# Side-chain replacements in a minibinder against YhjD

The target was YhjD, a protein from Bacillales. Its modelled binding site comprised a loop with acidic residues, strands bearing hydrophobic and basic side chains, and part of a helix.

Target sequence: MPVLSEEMLDALEKLIYLPMVMTVLAKDRELFSKAGFKLPRPYLELLDQADRAVQQELKNVHQVIRSQGLKVVRGEGDELFTEYIFFHQGYEEHRRYLNVRLRNQVEEYLQLYLGKRGDANDKN

Starting minibinder, 69 residues: MTLDQFEEAMERILQELMRRGLYTPQIHRMVEEAAAEAQRAYETLPKAEAERRIQEIYERFVRALREVL

Predicted starting complex, target first:
């Protein structure tokens, strides 16, 4: 039985987290634009740079997903955890994640991408 | 013990207990309480102190878990 490699698992988990990061960035950008900051542009640019960095990473992740024949599907869950089903090489692997950990991981990714320079300065 | 290490360890324990059919409402509540306590320590204490507190929370959870299994 083939085993999910660390590289495959990393790509599958990023496919869970990075869309969540993009959702948070979009919602927070709307709040920042309407919050009445005296000089809002630097904050909005920071969010836009993070969004571009996340989009670039998602492109890389999708290449891995397609080349390795991977797929992730959300399964059942409750107030404590959410199940995800990872498909690889014709096999299924079920993993349960604590909902608080999902949120904390999204926050860590958000912190990472808010610290990165955007694609405007790099060729991505 | 970092918060991430704590959460990962709890996920492994949960997955194993569910696989063995040993997951109960009591254990569900114990996990909830331990996770909430660890999150609070992470959010309110300096890093080194939070990590010591989270280690203590984990150790207490494991001991309590043994008593109900």
């Amino acid at each position: 039985m083939p085993v999910l490699s660390e590289e495959m698992l990393d790509a599958l988990e990023k496919l869970i987290y990075l869309p969540m990061v993009m959702t948070v960035l979009a919602k927070d950008r709307e709040l920042f634009s309407k919050a009445g900051f005296k000089l809002p542009r630097p904050y909005l640019e920071l969010l836009d740079q993070a969004d571009r960095a996340v989009q670039q990473e998602l492109k890389n992740v999708h290449q891995v997903i397609r080349s390795q024949g991977l797929k992730v599907v959300r399964g059942e869950g409750d107030e404590l955890f959410t199940e995800y089903i990872f498909f690889h090489q014709g096999y299924e692997e079920h993993r349960r994640y604590l909902n608080v950990r999902l949120r904390n991981q999204v926050e860590e990714y958000l912190q990472l991408y808010l610290g990165k320079r955007g694609d405007a300065n790099d060729k991505n | 013990m970092t918060l991430d290490q704590f959460e990962e360890a709890m996920e492994r324990i949960l997955q194993e207990l569910m696989r063995r059919g040993l997951y109960t409402p009591q254990i569900h509540r114990m996990v909830e309480e331990a996770a909430a306590e660890a999150q609070r320590a992470y959010e309110t204490l300096p890093k080194a102190e939070a990590e010591r507190r989270i280690q203590e929370i984990y150790e207490r959870f494991v001991r309590a878990l043994r008593e109900v299994l």

All structures and effects on binding described here came from computational prediction, not from laboratory measurement. Each variant was made from the current lead, the best design up to that point, and compared with it. Replacements always refer to binder residues.

## 1. Y23->M and V31->G

The first variant combined Y23->M in a loop with V31->G in helix 2. Neither original residue had assignable contacts, because the starting design could not be placed reliably on the target. The pair underperformed in silico, and its placement was also uncertain. Glycine may have destabilized the helix, but the two effects were not separated.

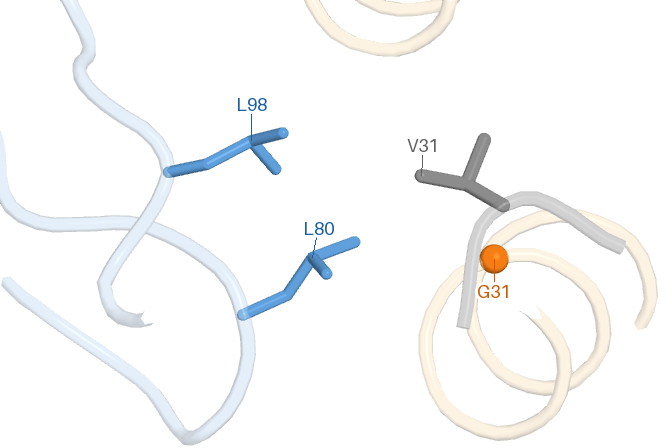
Binder replacement V31->G, with the old side chain in gray, the new residue in orange, and target L80 and L98 in blue. Here and below, any dashes link polar atoms that lie close in one sampled model; the description keeps to bonds found in a majority of the models.

## 2. E7->Q

In helix 1, E7->Q exchanged an acid with no established partners for a neutral amide of similar size. Predicted binding was essentially unchanged, and the starting design remained the current lead. There was still no dependable model of the complex to interpret.

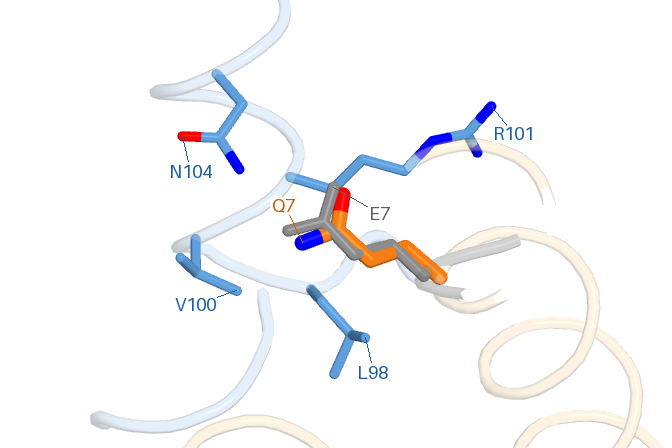
E7->Q with target L98, V100, R101 and N104.

## 3. E11->D

E11->D shortened another helix 1 glutamate, whose contacts were likewise unknown, while keeping its charge. The variant was inferior by the score. Its position on the target stayed unresolved, so a need for the longer side chain was only a tentative inference.

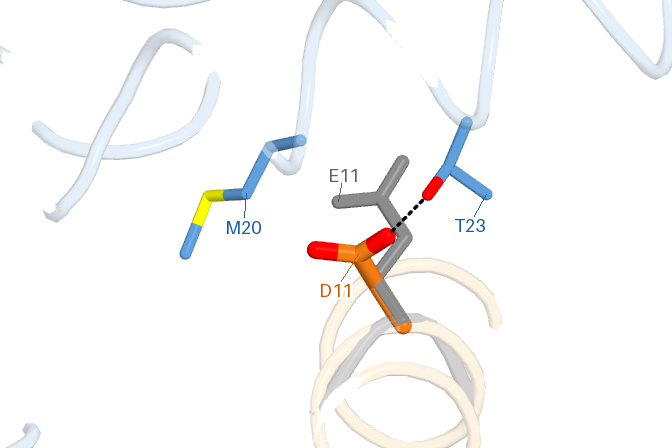
E11->D with target M20 and T23, the old binder laid onto the new pose.

## 4. D4->Q

Near the start of helix 1, D4->Q put a longer, neutral side chain in place of an aspartate with undefined contacts. This variant was predicted to bind better and became the current lead. The binder now had a credible placement, in which Q4 just grazed target Q105. So slight a contact hardly explained the gain; reduced negative charge or glutamine's greater helix propensity may have contributed.

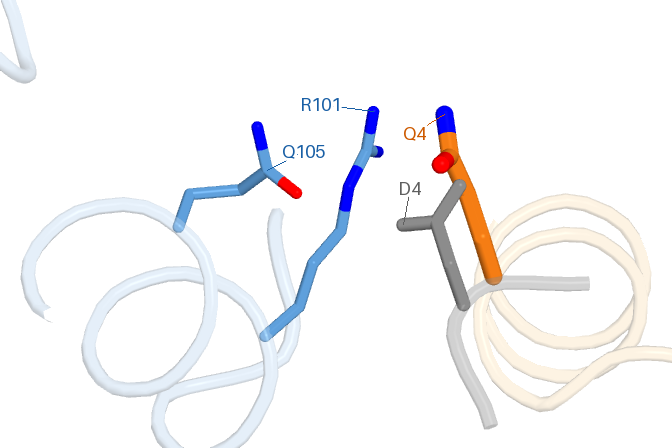
D4->Q with target R101 and Q105.

## 5. E8->H and E32->L

E8->H altered a helix 1 residue that lay against target R101 and formed a salt bridge with it. E32->L altered a helix 2 residue that touched target L80, close to the like charge of target E79. Together they reduced predicted binding. The variant had no reliable placement, and this comparison could not show which replacement was responsible.

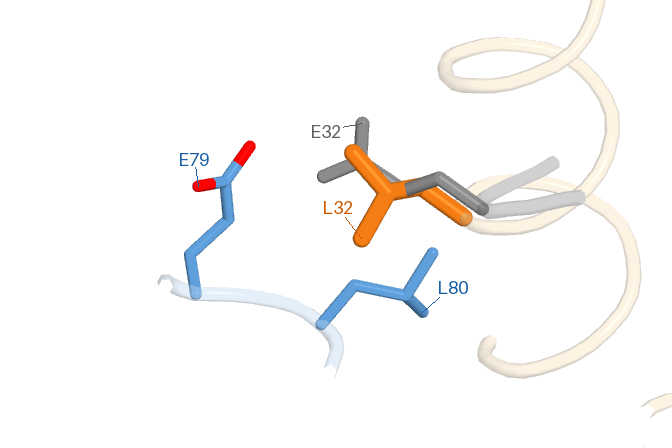
E32->L with target E79 and L80.

## 6. Q39->W

Binder Q39, in helix 2, rested against target V100 and hydrogen-bonded to target N104. Q39->W was predicted to be very harmful, and the binding geometry became uncertain. The bulky indole probably could neither fit the same space nor reproduce the amide's hydrogen bond.

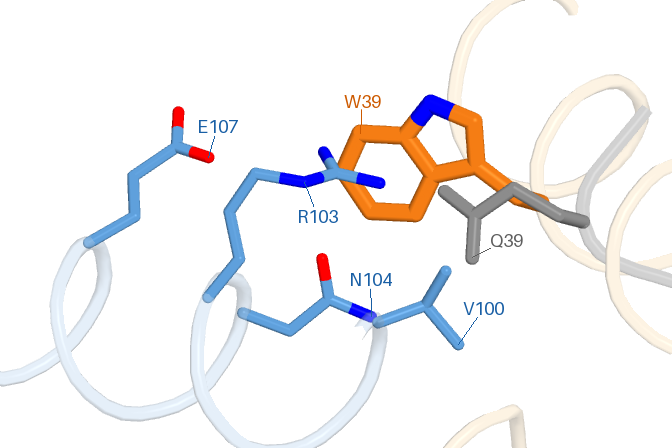
Q39->W with target V100, R103, N104 and E107.

## 7. E7->Y and H28->E

This variant paired E7->Y with H28->E. In the current lead, E7 contacted target L98 and R101 and hydrogen-bonded to target N104, while H28 in helix 2 leaned on target L80. Predicted binding fell sharply, leaving no trustworthy contacts. Tyrosine may have crowded its site, or the new glutamate may have been repelled by the target's acidic loop.

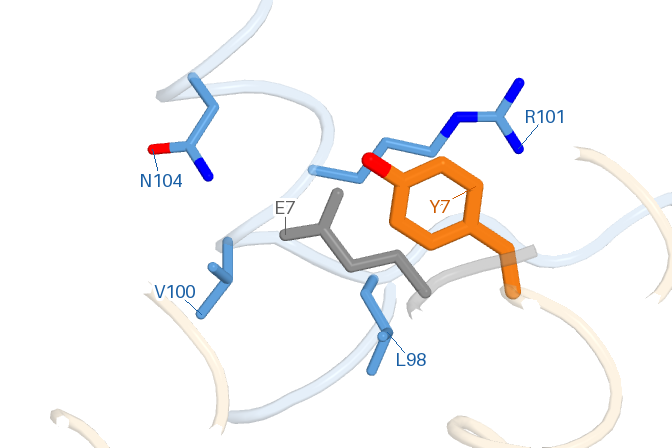
E7->Y with target L98, V100, R101 and N104.

## 8. E8->H

Here E8->H was made alone, at the residue that formed a salt bridge with target R101. The variant underperformed in silico and could not be positioned with confidence. Histidine's rigid, polar ring may sit poorly against that arginine. This replacement could therefore have accounted for the loss in variant 5.

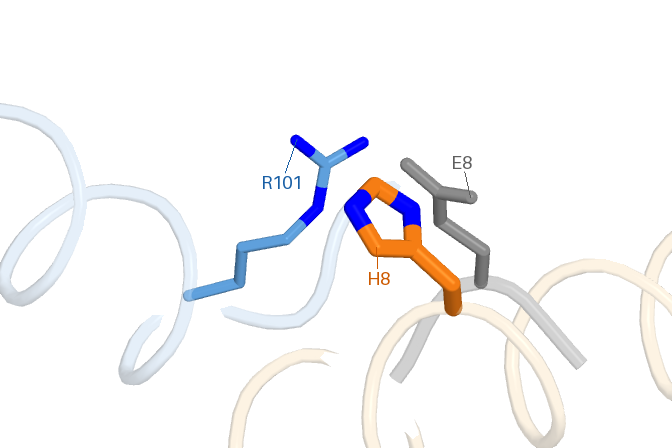
E8->H with target R101.

## 9. E11->Y and Q15->Y

E11->Y and Q15->Y placed two aromatic rings on helix 1. E11 had touched target Y97, L98 and R101, with a hydrogen bond to the L98 backbone and a salt bridge to R101; Q15 had touched target R95. The variant was far inferior by the score, with no dependable binding geometry. Loss of the polar bonds of E11 was a plausible cause, although Y15 may also have interfered.

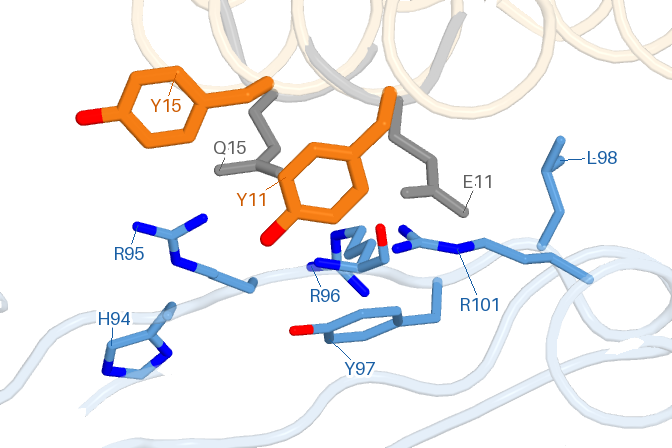
E11->Y and Q15->Y with target H94 through L98 and R101, the variant laid onto the earlier design's pose.

## 10. H28->E and E32->K

H28->E and E32->K rearranged the charges at two positions that contacted target L80, with E32 also lying near target E79. The combination was predicted to bind worse, and its contacts could not be assigned. Any attraction between K32 and the target's acidic loop may have been outweighed by repulsion of E28, but neither replacement was isolated.

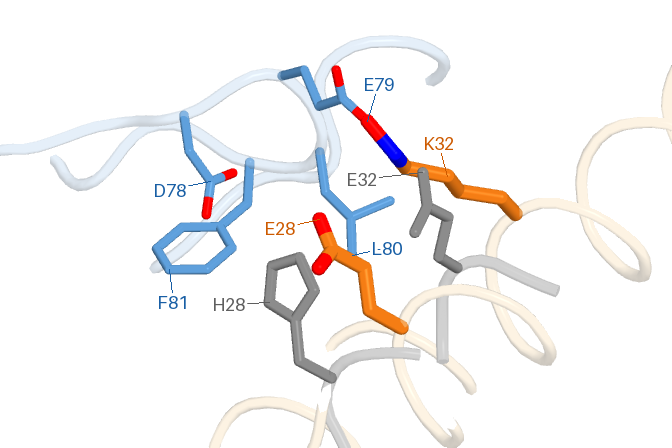
H28->E and E32->K with target D78, E79, L80 and F81.

## 11. E32->A

E32->A trimmed the glutamate beside target E79 and L80 to a methyl group. It was predicted to be harmless but brought no clear gain, so it was not kept. A32 only brushed target L80. Relief of charge repulsion may have been offset by the loss of packing.

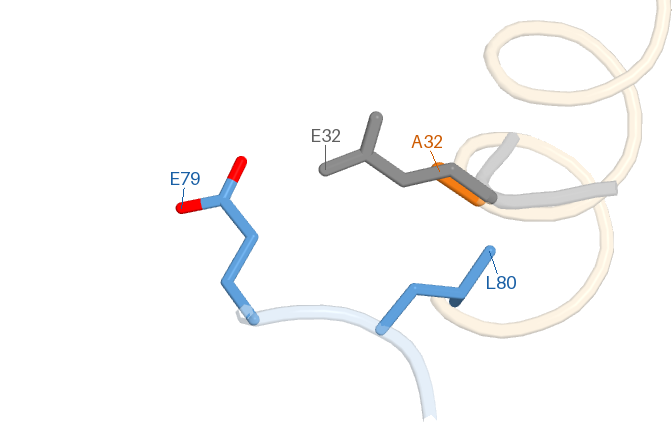
E32->A with target E79 and L80.

## 12. E7->K

E7->K reversed the charge of the residue that met target L98, R101 and N104. The variant was predicted to bind much worse. No reliable complex emerged, but repulsion between the lysine and target R101 was a reasonable explanation.

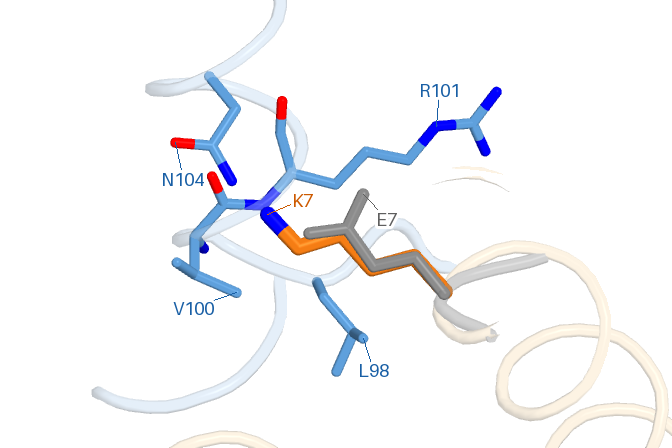
E7->K with target L98, V100, R101 and N104, the variant laid onto the earlier design's pose.

## 13. E7->Q

E7->Q was made again, now alongside Q4, at the glutamate that lay against target L98 and R101 and hydrogen-bonded to target N104. Predicted binding improved, and the variant became the current lead.

Q7 kept the packing but lost the hydrogen bond, while binder Q15 gained one to target R96. A small adjustment along helix 1 may thus have supplied the benefit. The same replacement had been neutral in variant 2, showing that a predicted effect can depend on the surrounding sequence.

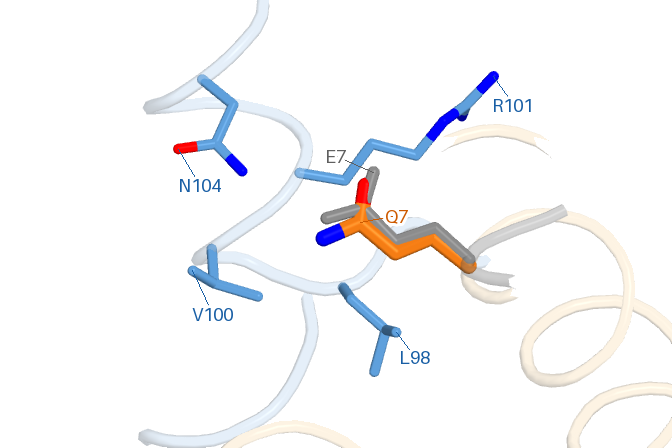
E7->Q with target L98, V100, R101 and N104.

## 14. E11->F

E11->F put a nonpolar ring in place of the glutamate that touched target Y97 and bonded to target R101 and the L98 backbone. It underperformed severely in silico, and its placement became uncertain. Phenylalanine can make neither polar bond. Together with the aspartate and tyrosine variants, this suggested that position 11 needed both a carboxylate and the reach of glutamate.

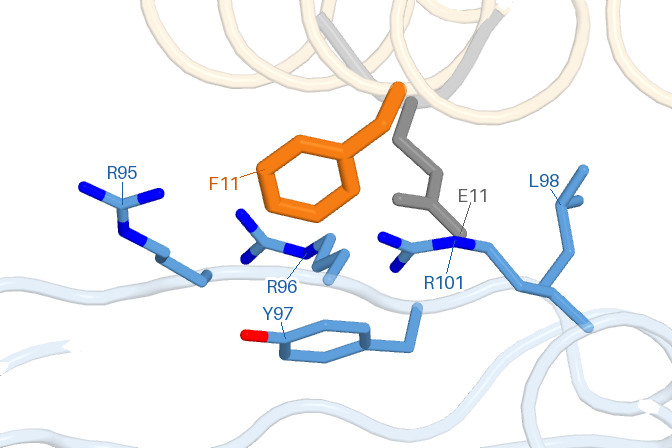
E11->F with target R95 through L98 and R101, the variant laid onto the earlier design's pose.

## 15. E8->I and E32->A

E8->I and E32->A removed two acids, the first paired with target R101 and the second beside target E79 and L80. The variant was far superior by the score, and both replacements passed into the current lead.

I8 lay against target R101 without a salt bridge, and A32 rested on target L80 with no charge to oppose E79. Isoleucine may suit the aliphatic stem of arginine better than histidine did. Because E32->A alone had been neutral, I8 or the combination probably mattered, although I8 was never tested alone and the binder had since acquired Q7.

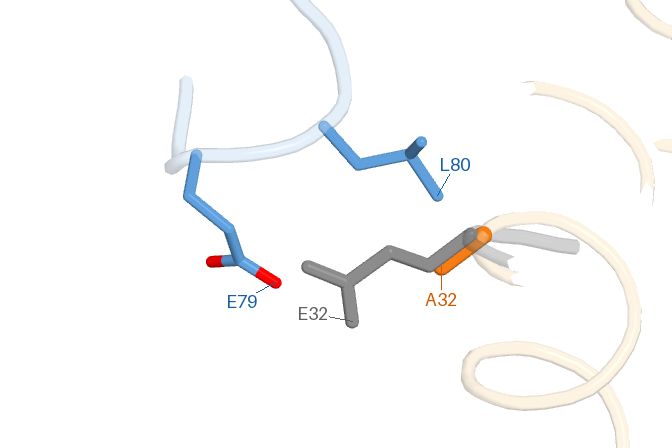
E32->A with target E79 and L80.

## 16. Q15->E

Binder Q15 now hydrogen-bonded to target R96 and the backbone of target H94. Q15->E left predicted binding about the same and was not carried forward. E15 engaged target R96 through packing, a salt bridge and a backbone hydrogen bond, but the bond to H94 was gone. One set of interactions apparently compensated for the other.

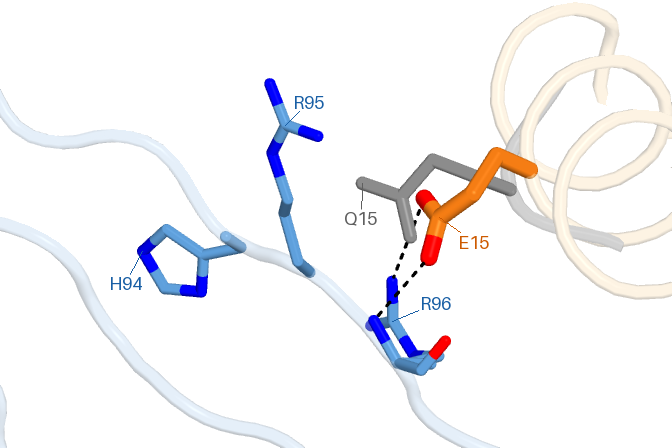
Q15->E with target H94, R95 and R96.

## 17. L14->A

L14->A shortened a helix 1 side chain that pressed against target F81. The variant outperformed the current lead in silico and took its place. A14 still touched F81, while binder V31 gained contact with that ring and binder A35 with target L98. The smaller residue probably allowed helix 2 to settle closer to the target.

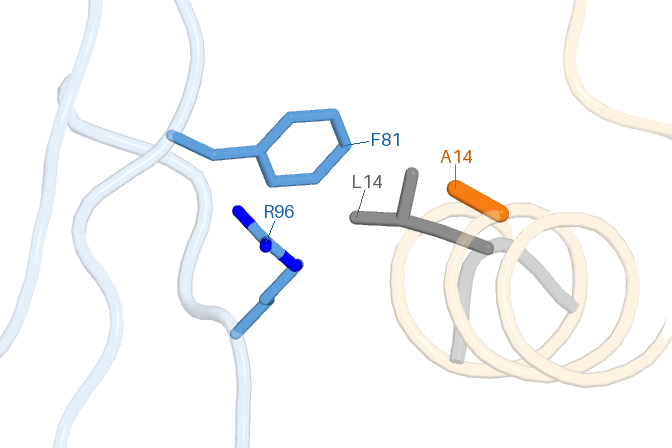
L14->A with target F81 and R96.

## 18. A35->I

A35->I enlarged the helix 2 residue that faced target L98. Predicted binding was greatly reduced. I35 still touched L98, but binder V31 lost contact with target F81, and binder Q39 lost both its contact with target V100 and its hydrogen bond to N104. The branched side chain probably acted as a wedge, holding helix 2 away from the surface.

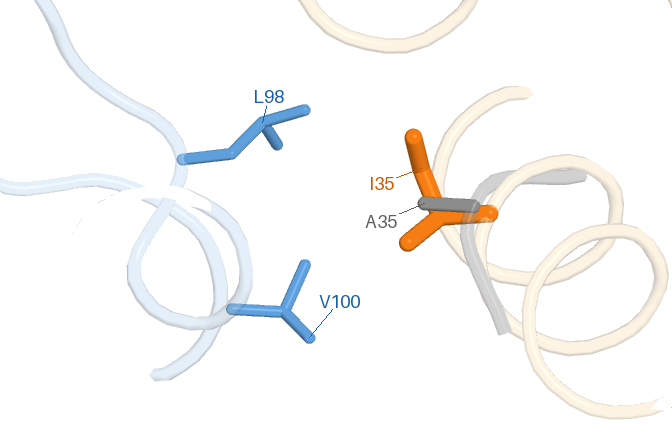
A35->I with target L98 and V100.

## The best design and what the target favors

Variant 17 was the best design overall. It carried D4->Q, E7->Q, E8->I, L14->A and E32->A, had a confidently modelled interface, and was predicted to bind far better than the start.

Final sequence: MTLQQFQIAMERIAQELMRRGLYTPQIHRMVAEAAAEAQRAYETLPKAEAERRIQEIYERFVRALREVL

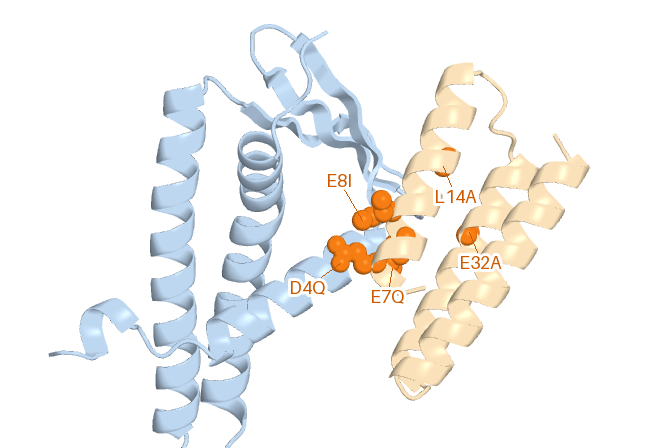
The whole final complex, with the target in pale blue, the binder in pale orange, and side chains that differ from the start as orange spheres.

On binder helix 1, the predictions favored glutamate at position 11, reaching both target R101 and the backbone of target L98. Around that arginine they preferred neutral glutamine at binder position 7 and aliphatic isoleucine at 8, with glutamine at the peripheral position 4. Position 15 accepted glutamine or glutamate for bonding to the target strand.

Against target L80, F81 and L98, the favored design presented alanines at positions 32, 14 and 35, respectively. Binder M18, which was never varied, and V31 added packing on target F81. Polar residues flanked these contacts on helix 2, with binder H28 hydrogen-bonding to target E79 and binder Q39 to target N104.

The predictions argued against lysine at binder position 7, histidine at 8, a shorter or aromatic residue at 11, and added bulk at 14, 35 or 39. Overall, they favored small side chains over the target's hydrophobic patch, bordered by well-placed polar bonds.